Interviewer: The target is a dirigent protein from lamiids: MASNSFKLSLILLLTIFINSEAELDQLKETRMTLYFQDWSGGPNATVLQIRDHQNGPLSFAKFGSVFVTDDPITEAFDKNSAEIARAQGIYVTSALDGTISHVLISIIFRNKEYKGSTLEIQGASPQFERVREVAVVGGTRKFRLARGYATFETIHFDLAVHHVVIQFNVTVLHY

The starting design is a 73-residue minibinder: MENVFHWQFFAQMALEASRDKEFSDEDDFYEFAREFAMELFSESGDIDFDSEDFLEDIREMAEFLWKLKQRKQ

Modelled complex:
């Protein structure tokens, strides 16, 4: 009786352990450096301000300013390097004092490794800080159930052509 | 000016560059901001740093940034 009870308890513990290992085996950490190529003006603009009644240099920081974006993402700093994704979505100045830009952006992959998968980016970006952190709140396909964080940093600008390069560093956990 | 991303970048850089500096008043900060913009943008585009439009823009930006600095002490 005690020998049979011990065997049943051991079988139950092994079953629990095996299931726990199966749930943990596929969790991955992926780190990426992505380069957003952003044109805020000119004939090839990748950003549009909605409800554009702005005057002056603080238009972007007015409460309720809305932007729609579709930036190419390149694998390197050079705007002519391979396009590996698109950054598509919106951001909104959502603080009364203008200090927060709320980000809702999908990163839509086109490279061989992740084609068709997305990462979903959301957060209250402190738009007057040099480096701004946001959350990775999910993903699709290869990034299903993804969670993580990312940072934005503007690393280059060219006023003559309204061009900005934004370095986006991502850390995600996914299966 | 309508280039919102360039002014955002200016604001970020000006606040960082001013962190360890002392300013007697808003006009003192305005002079810093104007000189900083000239340095930051000296080789970028076709900005006329003496134009009425630029001086009005930099004054508006400096006033806003000064208020932000006063809140953070």
């Amino acid at each position: 009786m005690a020998s049979n009870s011990f065997k049943l308890s051991l079988i139950l513990l092994l079953t629990i352990f095996i299931n726990s290992e199966a749930e943990l085996d596929q969790l991955k950490e992926t780190r990426m450096t992505l380069y957003f190529q952003d044109w805020s003006g000119g004939p090839n603009a990748t950003v549009l301000q909605i409800r554009d009644h702005q005057n002056g240099p603080l238009s972007f920081a007015k409460f309720g300013s809305v932007f729609v974006t579709d930036d190419p993402i390149t694998e390197a700093f050079d705007k002519n390097s391979a396009e590996i994704a698109r950054a598509q979505g919106i951001y909104v100045t959502s603080a009364l004092d203008g200090t927060i830009s709320h980000v809702l952006i999908s990163i839509i992959f086109r490279n061989k490794e992740y084609k068709g998968s997305t990462l979903e980016i959301q957060g209250a970006s402190p738009q007057f800080e040099r480096v701004r952190e946001v959350a990775v709140v999910g993903g699709t396909r290869k990034f299903r159930l993804a969670r993580g964080y990312a940072t934005f940093e503007t690393i280059h600008f060219d006023l003559a052509v309204h061009h900005v390069v934004i370095q986006f560093n991502v850390t995600v956990l996914h299966y | 000016m309508e280039n919102v991303f360039h002014w955002q970048f200016f604001a970020q850089m000006a606040l960082e560059a001013s962190r360890d500096k002392e300013f007697s008043d808003e006009d003192d900060f305005y002079e810093f901001a104007r000189e900083f913009a000239m340095e930051l943008f000296s080789e970028s585009g076709d900005i006329d740093f003496d134009s009425e439009d630029f001086l009005e823009d930099i004054r508006e930006m400096a006033e806003f940034l000064w208020k932000l600095k006063q809140r953070k002490q």

How does it sit?

Designer: All structures and binding effects here are predictions, not experimental findings. The binder's first helix, including V4 through E16, lies across target F60, F128 and F157. Helix 2 brings L40 and F41 against target F157, with S44 in the following loop. Helix 3, including D57 through R71, meets target loops at P57, L58, D97 and F128.

Interviewer: Binder V4 touches target F60 and F67, and F41 touches target F157 and L159. Could V4L with F41M weaken the interaction?

Designer: Unlikely; predicted binding stays similar, so the start remains the current lead. L4 meets target H162 instead, and M41 keeps only target L159. New hydrogen bonds elsewhere may compensate.

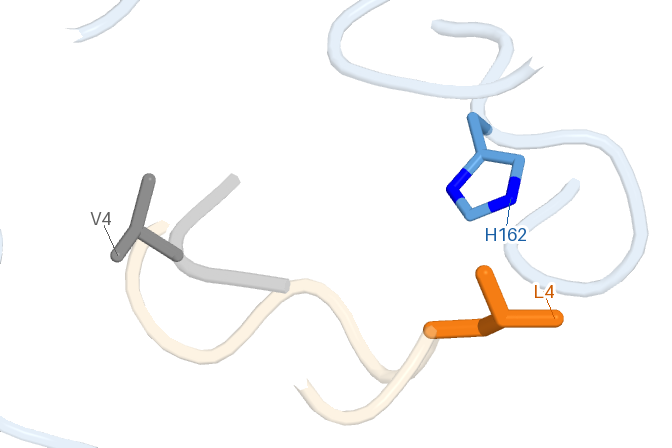
V4L beside target H162, with the old side chain gray, the new one orange and target residues blue. The close-ups each come from a single predicted structure, whose polar contacts are dashed; a bond that most other predictions lack is treated as absent in the text.

Interviewer: Binder A11 touches target F128, M61 touches target P57 and L58, and R19 has no steady partner. Would A11N, R19E and M61A raise or lower binding?

Designer: Lower it, the prediction says. N11 still meets target F128 and E19 stays free, but the alanine loses target L58. Reduced nonpolar contact may contribute.

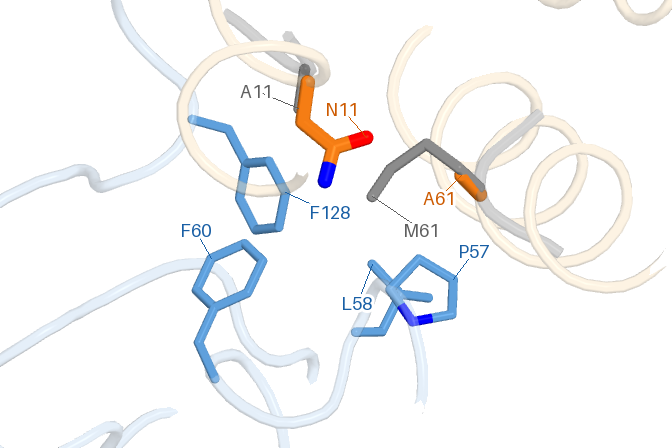
A11N and M61A near target P57, L58 and F128.

Interviewer: Binder H6 rests on target L159 and H162, and F9 on target T154 and F157. What do H6N and F9R do?

Designer: Nothing notable; the modelled interaction holds, and neither is kept. The binder shifts, N6 hydrogen-bonds to target S40, and R9 forms a salt bridge with target D38, perhaps offsetting the lost rings.

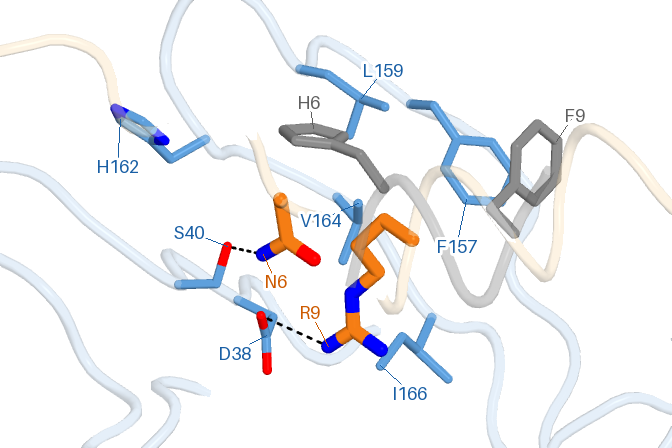
H6N and F9R near target D38, S40 and F157.

Interviewer: Binder Q8 touches target F60 and hydrogen-bonds to target Q127. Does Q8D help or hurt, alongside H6Y at that same histidine?

Designer: Neither, as computed, so the current lead stands. Y6 gains a hydrogen bond to target H162 while the shorter D8 loses the one to target Q127, possibly an even trade.

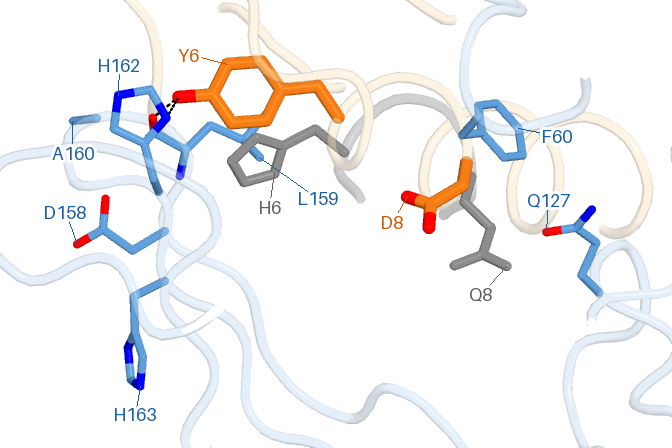
H6Y and Q8D near target F60, Q127 and H162.

Interviewer: Binder A11 and Q12 both touch target F128, and Q12 bonds to target Q127's backbone. Could A11R with Q12E weaken binding?

Designer: Yes, weaker binding is predicted. R11 takes over that backbone bond, and E12 pairs with target R132. But R11 also approaches that arginine, so repulsion may outweigh the gains.

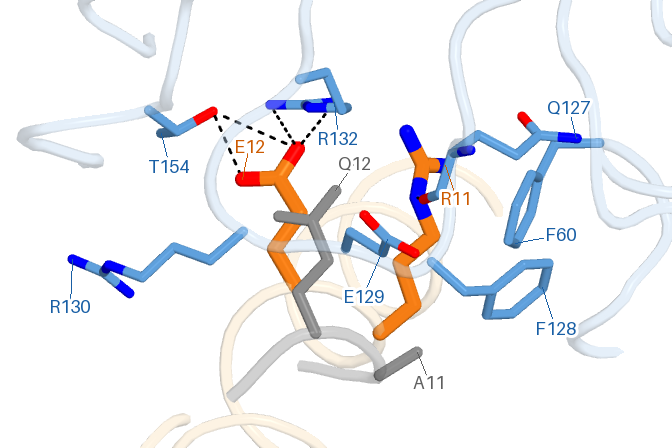
A11R and Q12E near target Q127, F128 and R132.

Interviewer: Binder F9 lies against target T154 and F157, and D57 against target P57. Would F9N with D57L raise or lower binding?

Designer: The expectation is lower. L57 keeps the proline contact, but N9 only grazes the target. A small polar group probably covers this nonpolar patch poorly.

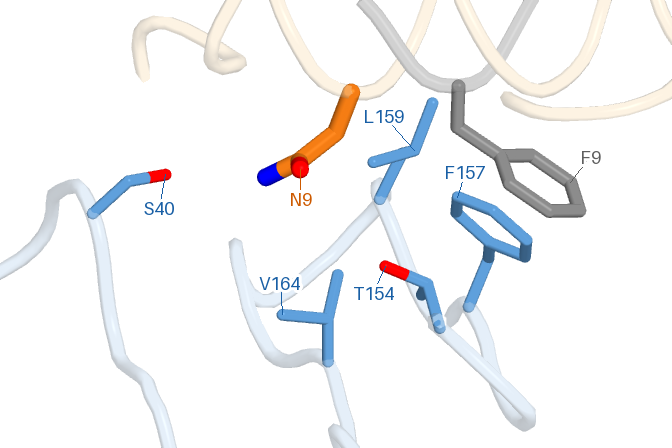
F9N near target T154, F157 and L159.

Interviewer: Binder E2, in the opening loop, has no steady partner; L40 touches target F157, and F64 target L58 and F128. What do E2D, L40E and F64I do?

Designer: They loosen the modelled interaction. D2 only brushes the target, E40 has no lasting contact, and I64 loses target F128 and scarcely reaches target L58. Lost hydrophobic packing is a plausible cause.

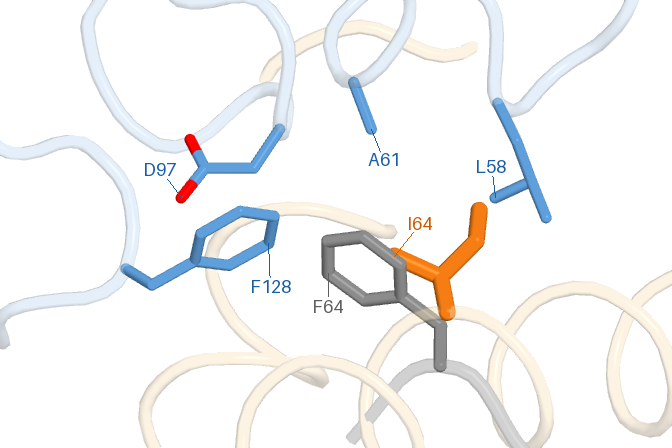
F64I near target L58, A61 and F128.

Interviewer: Binder M13 and K72 lack steady contacts, while F64 spans target L58 and F128. Do M13Y, F64Y and K72M help or hurt?

Designer: They help predicted binding, and this variant becomes the current lead. Y64 keeps the ring's contacts and hydrogen-bonds to target D97's backbone. Y13 meets target R130 and bonds to target T154's backbone, while M72 stays free. Either tyrosine could explain the gain.

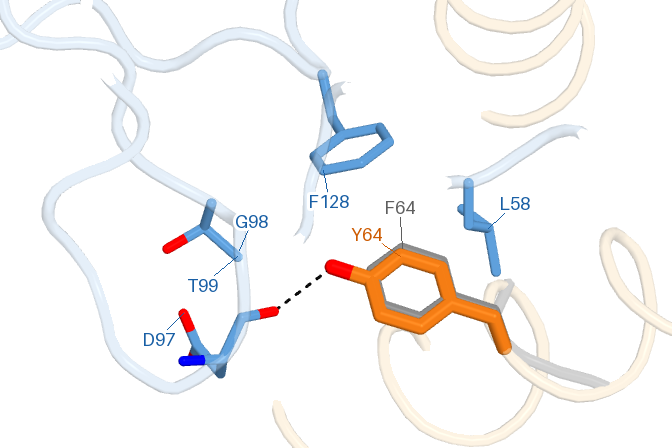
F64Y near target L58, D97 and F128.

Interviewer: Binder L15, Y64 and L68 now all touch target F128. Could L15F, Y64V and L68F weaken the interaction?

Designer: Yes, they are expected to. F68 keeps the leucine's partners, but F15 makes only glancing contact, and V64 loses target L58 and D97. Helix 3 also loses target P57, suggesting it sits less snugly.

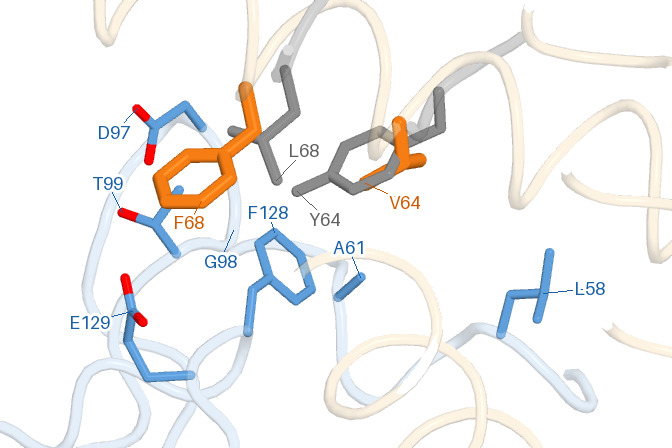
Y64V and L68F near target L58, T99 and F128.

Interviewer: Binder E16 forms a salt bridge with target R130, and S44 touches target L159. Would E16Q with S44V raise or lower binding?

Designer: Raise it, by prediction, so both join the current lead. Q16 still touches target R130 without the bridge. V44 may suit nonpolar target L159 better than serine does, and binder H6 gains a bond to that leucine's backbone.

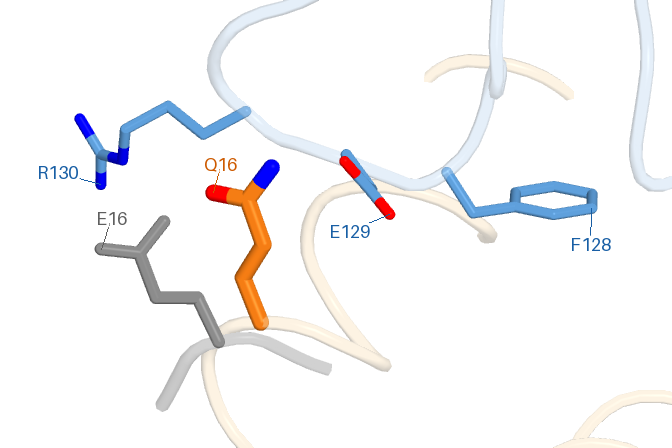
E16Q near target E129 and R130.

Interviewer: Binder Y13 now touches target F157, D57 target P57, and Y64 target L58, D97 and F128. What do Y13F, D57N and Y64L do?

Designer: They loosen the computed interaction. F13 moves to target T154 and N57 stays on the proline, but L64 retains only target F128. Losing that tyrosine's reach and hydrogen bond may matter.

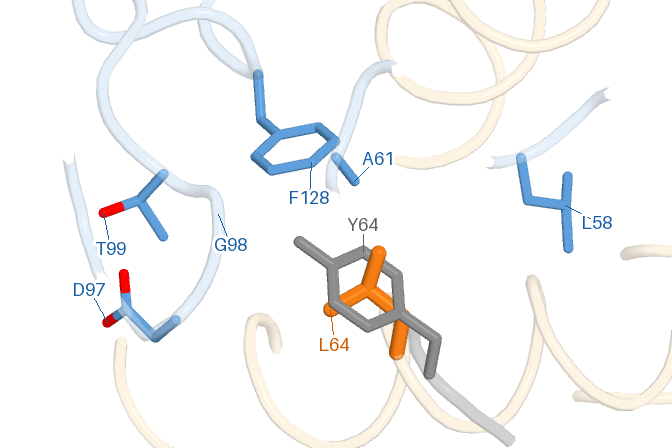
Y64L near target L58, D97 and F128.

Interviewer: Binder A11 sits against target F128, and Q16 against target R130. Does A11F with Q16Y help or hurt?

Designer: It hurts predicted binding greatly. Both keep their partners, and F11 adds target F60, which binder V4 loses. Crowding is possible, but the contacts don't explain so large a drop.

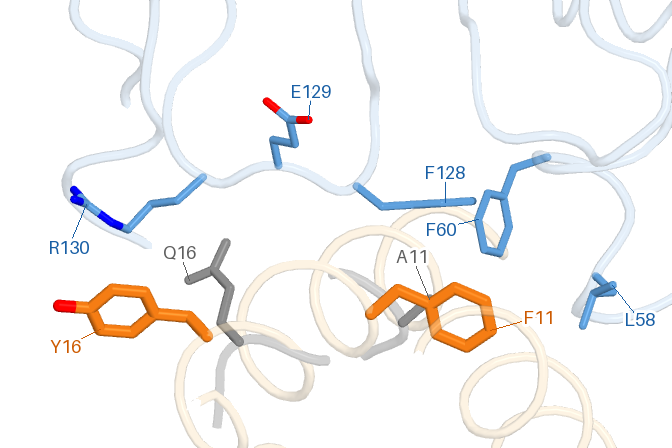
A11F and Q16Y near target F60, F128 and R130.

Interviewer: Binder F9 now touches target L159 and V164, while Y64 holds target L58, D97 and F128. Could F9T with Y64D weaken binding?

Designer: Yes, the predicted loss is large. T9 touches target F157 instead, and D64 keeps only target L58. Replacing two rings with small polar groups probably leaves both nonpolar patches poorly covered.

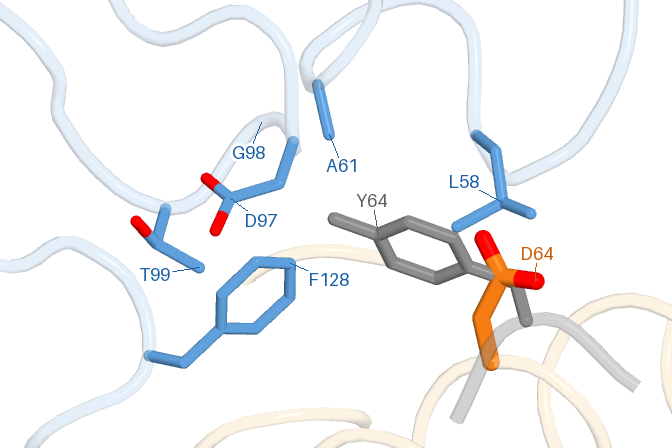
Y64D near target L58, D97 and F128.

Interviewer: Binder Q16 touches target R130, and L68 target T99 and F128. Would Q16D with L68F raise or lower binding?

Designer: Lower it, as modelled. D16 forms a salt bridge with target R130, and F68 keeps both partners, so the contacts offer no clear reason.

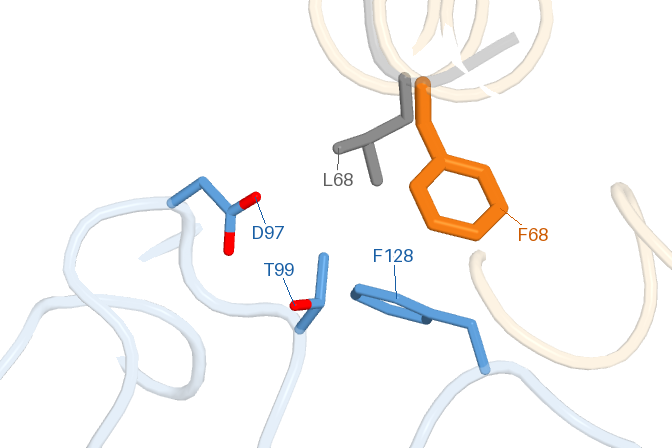
L68F near target D97, T99 and F128.

Interviewer: Binder L15 touches target F128, and L40 target F157 and L159. What do L15M and L40V do?

Designer: They tighten the predicted interaction and enter the current lead. M15 stays on target F128, while V40 just skims target L159. Binder Q12 gains another hydrogen bond to target Q127, and Y64 reaches target A61, so the benefit may be indirect.

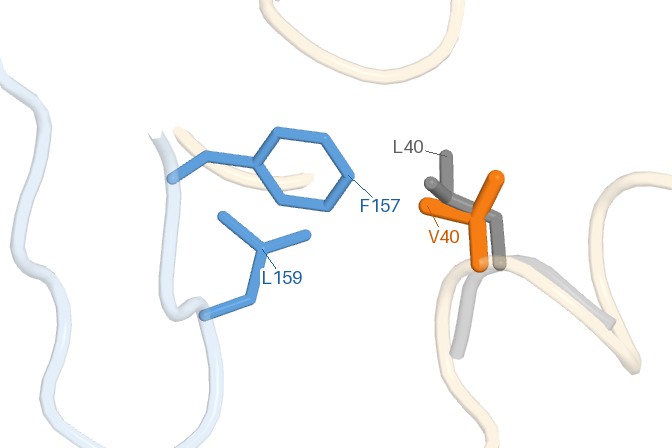
L40V near target F157 and L159.

Interviewer: Binder H6 now hydrogen-bonds to target H162 and target L159's backbone, and F9 touches target F157 and L159. Do H6N and F9R help or hurt here?

Designer: They hurt, according to the prediction. N6 again bonds to target S40 and R9 pairs with target D38, but the histidine's bonds disappear. This pair was neutral earlier, perhaps because the histidine then had less to lose.

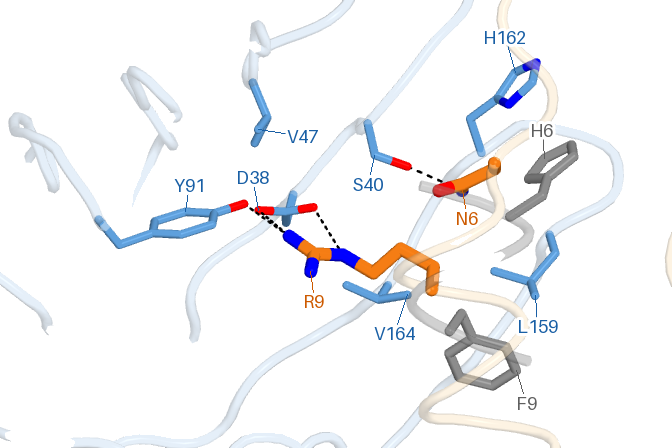
H6N and F9R near target D38, S40, L159 and H162.

Interviewer: Which design comes out best overall?

Designer: The one carrying M13Y, L15M, E16Q, L40V, S44V, F64Y and K72M, predicted to bind far better than the start: MENVFHWQFFAQYAMQASRDKEFSDEDDFYEFAREFAMEVFSEVGDIDFDSEDFLEDIREMAEYLWKLKQRMQ

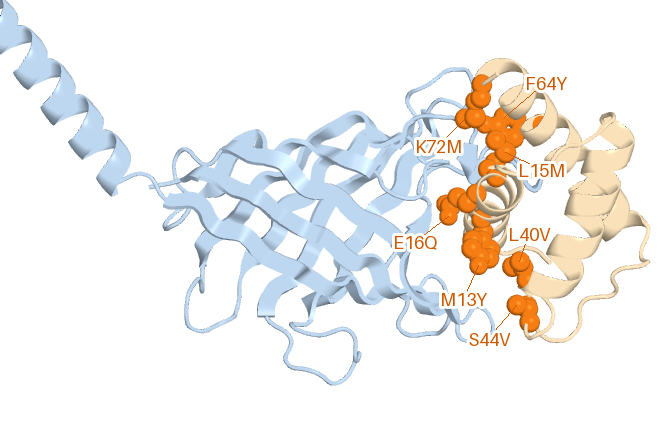
The final complex, with the target pale blue, the binder pale orange and changed side chains as orange spheres.

Interviewer: What does this target want from a binder?

Designer: The predictions favor nonpolar cover edged with hydrogen bonds, though the changes came in groups, so each preference is an inference. Around target F157, L159 and H162, they favor binder histidine at 6, aromatic rings at 9 and 13, and valines at 40 and 44. Around target L58 and F128, they favor binder glutamine at 12, methionines at 15 and 61, leucine at 68, and a tyrosine at 64 that also bonds to the target's backbone. Neutral glutamine at binder 16 suits target R130.

They disfavor enlarging binder A11, removing the ring at 64, small polar residues at 9 and phenylalanine at 68. Trading packing for charge also looks unpromising, since no variant that adds a salt bridge improves predicted binding.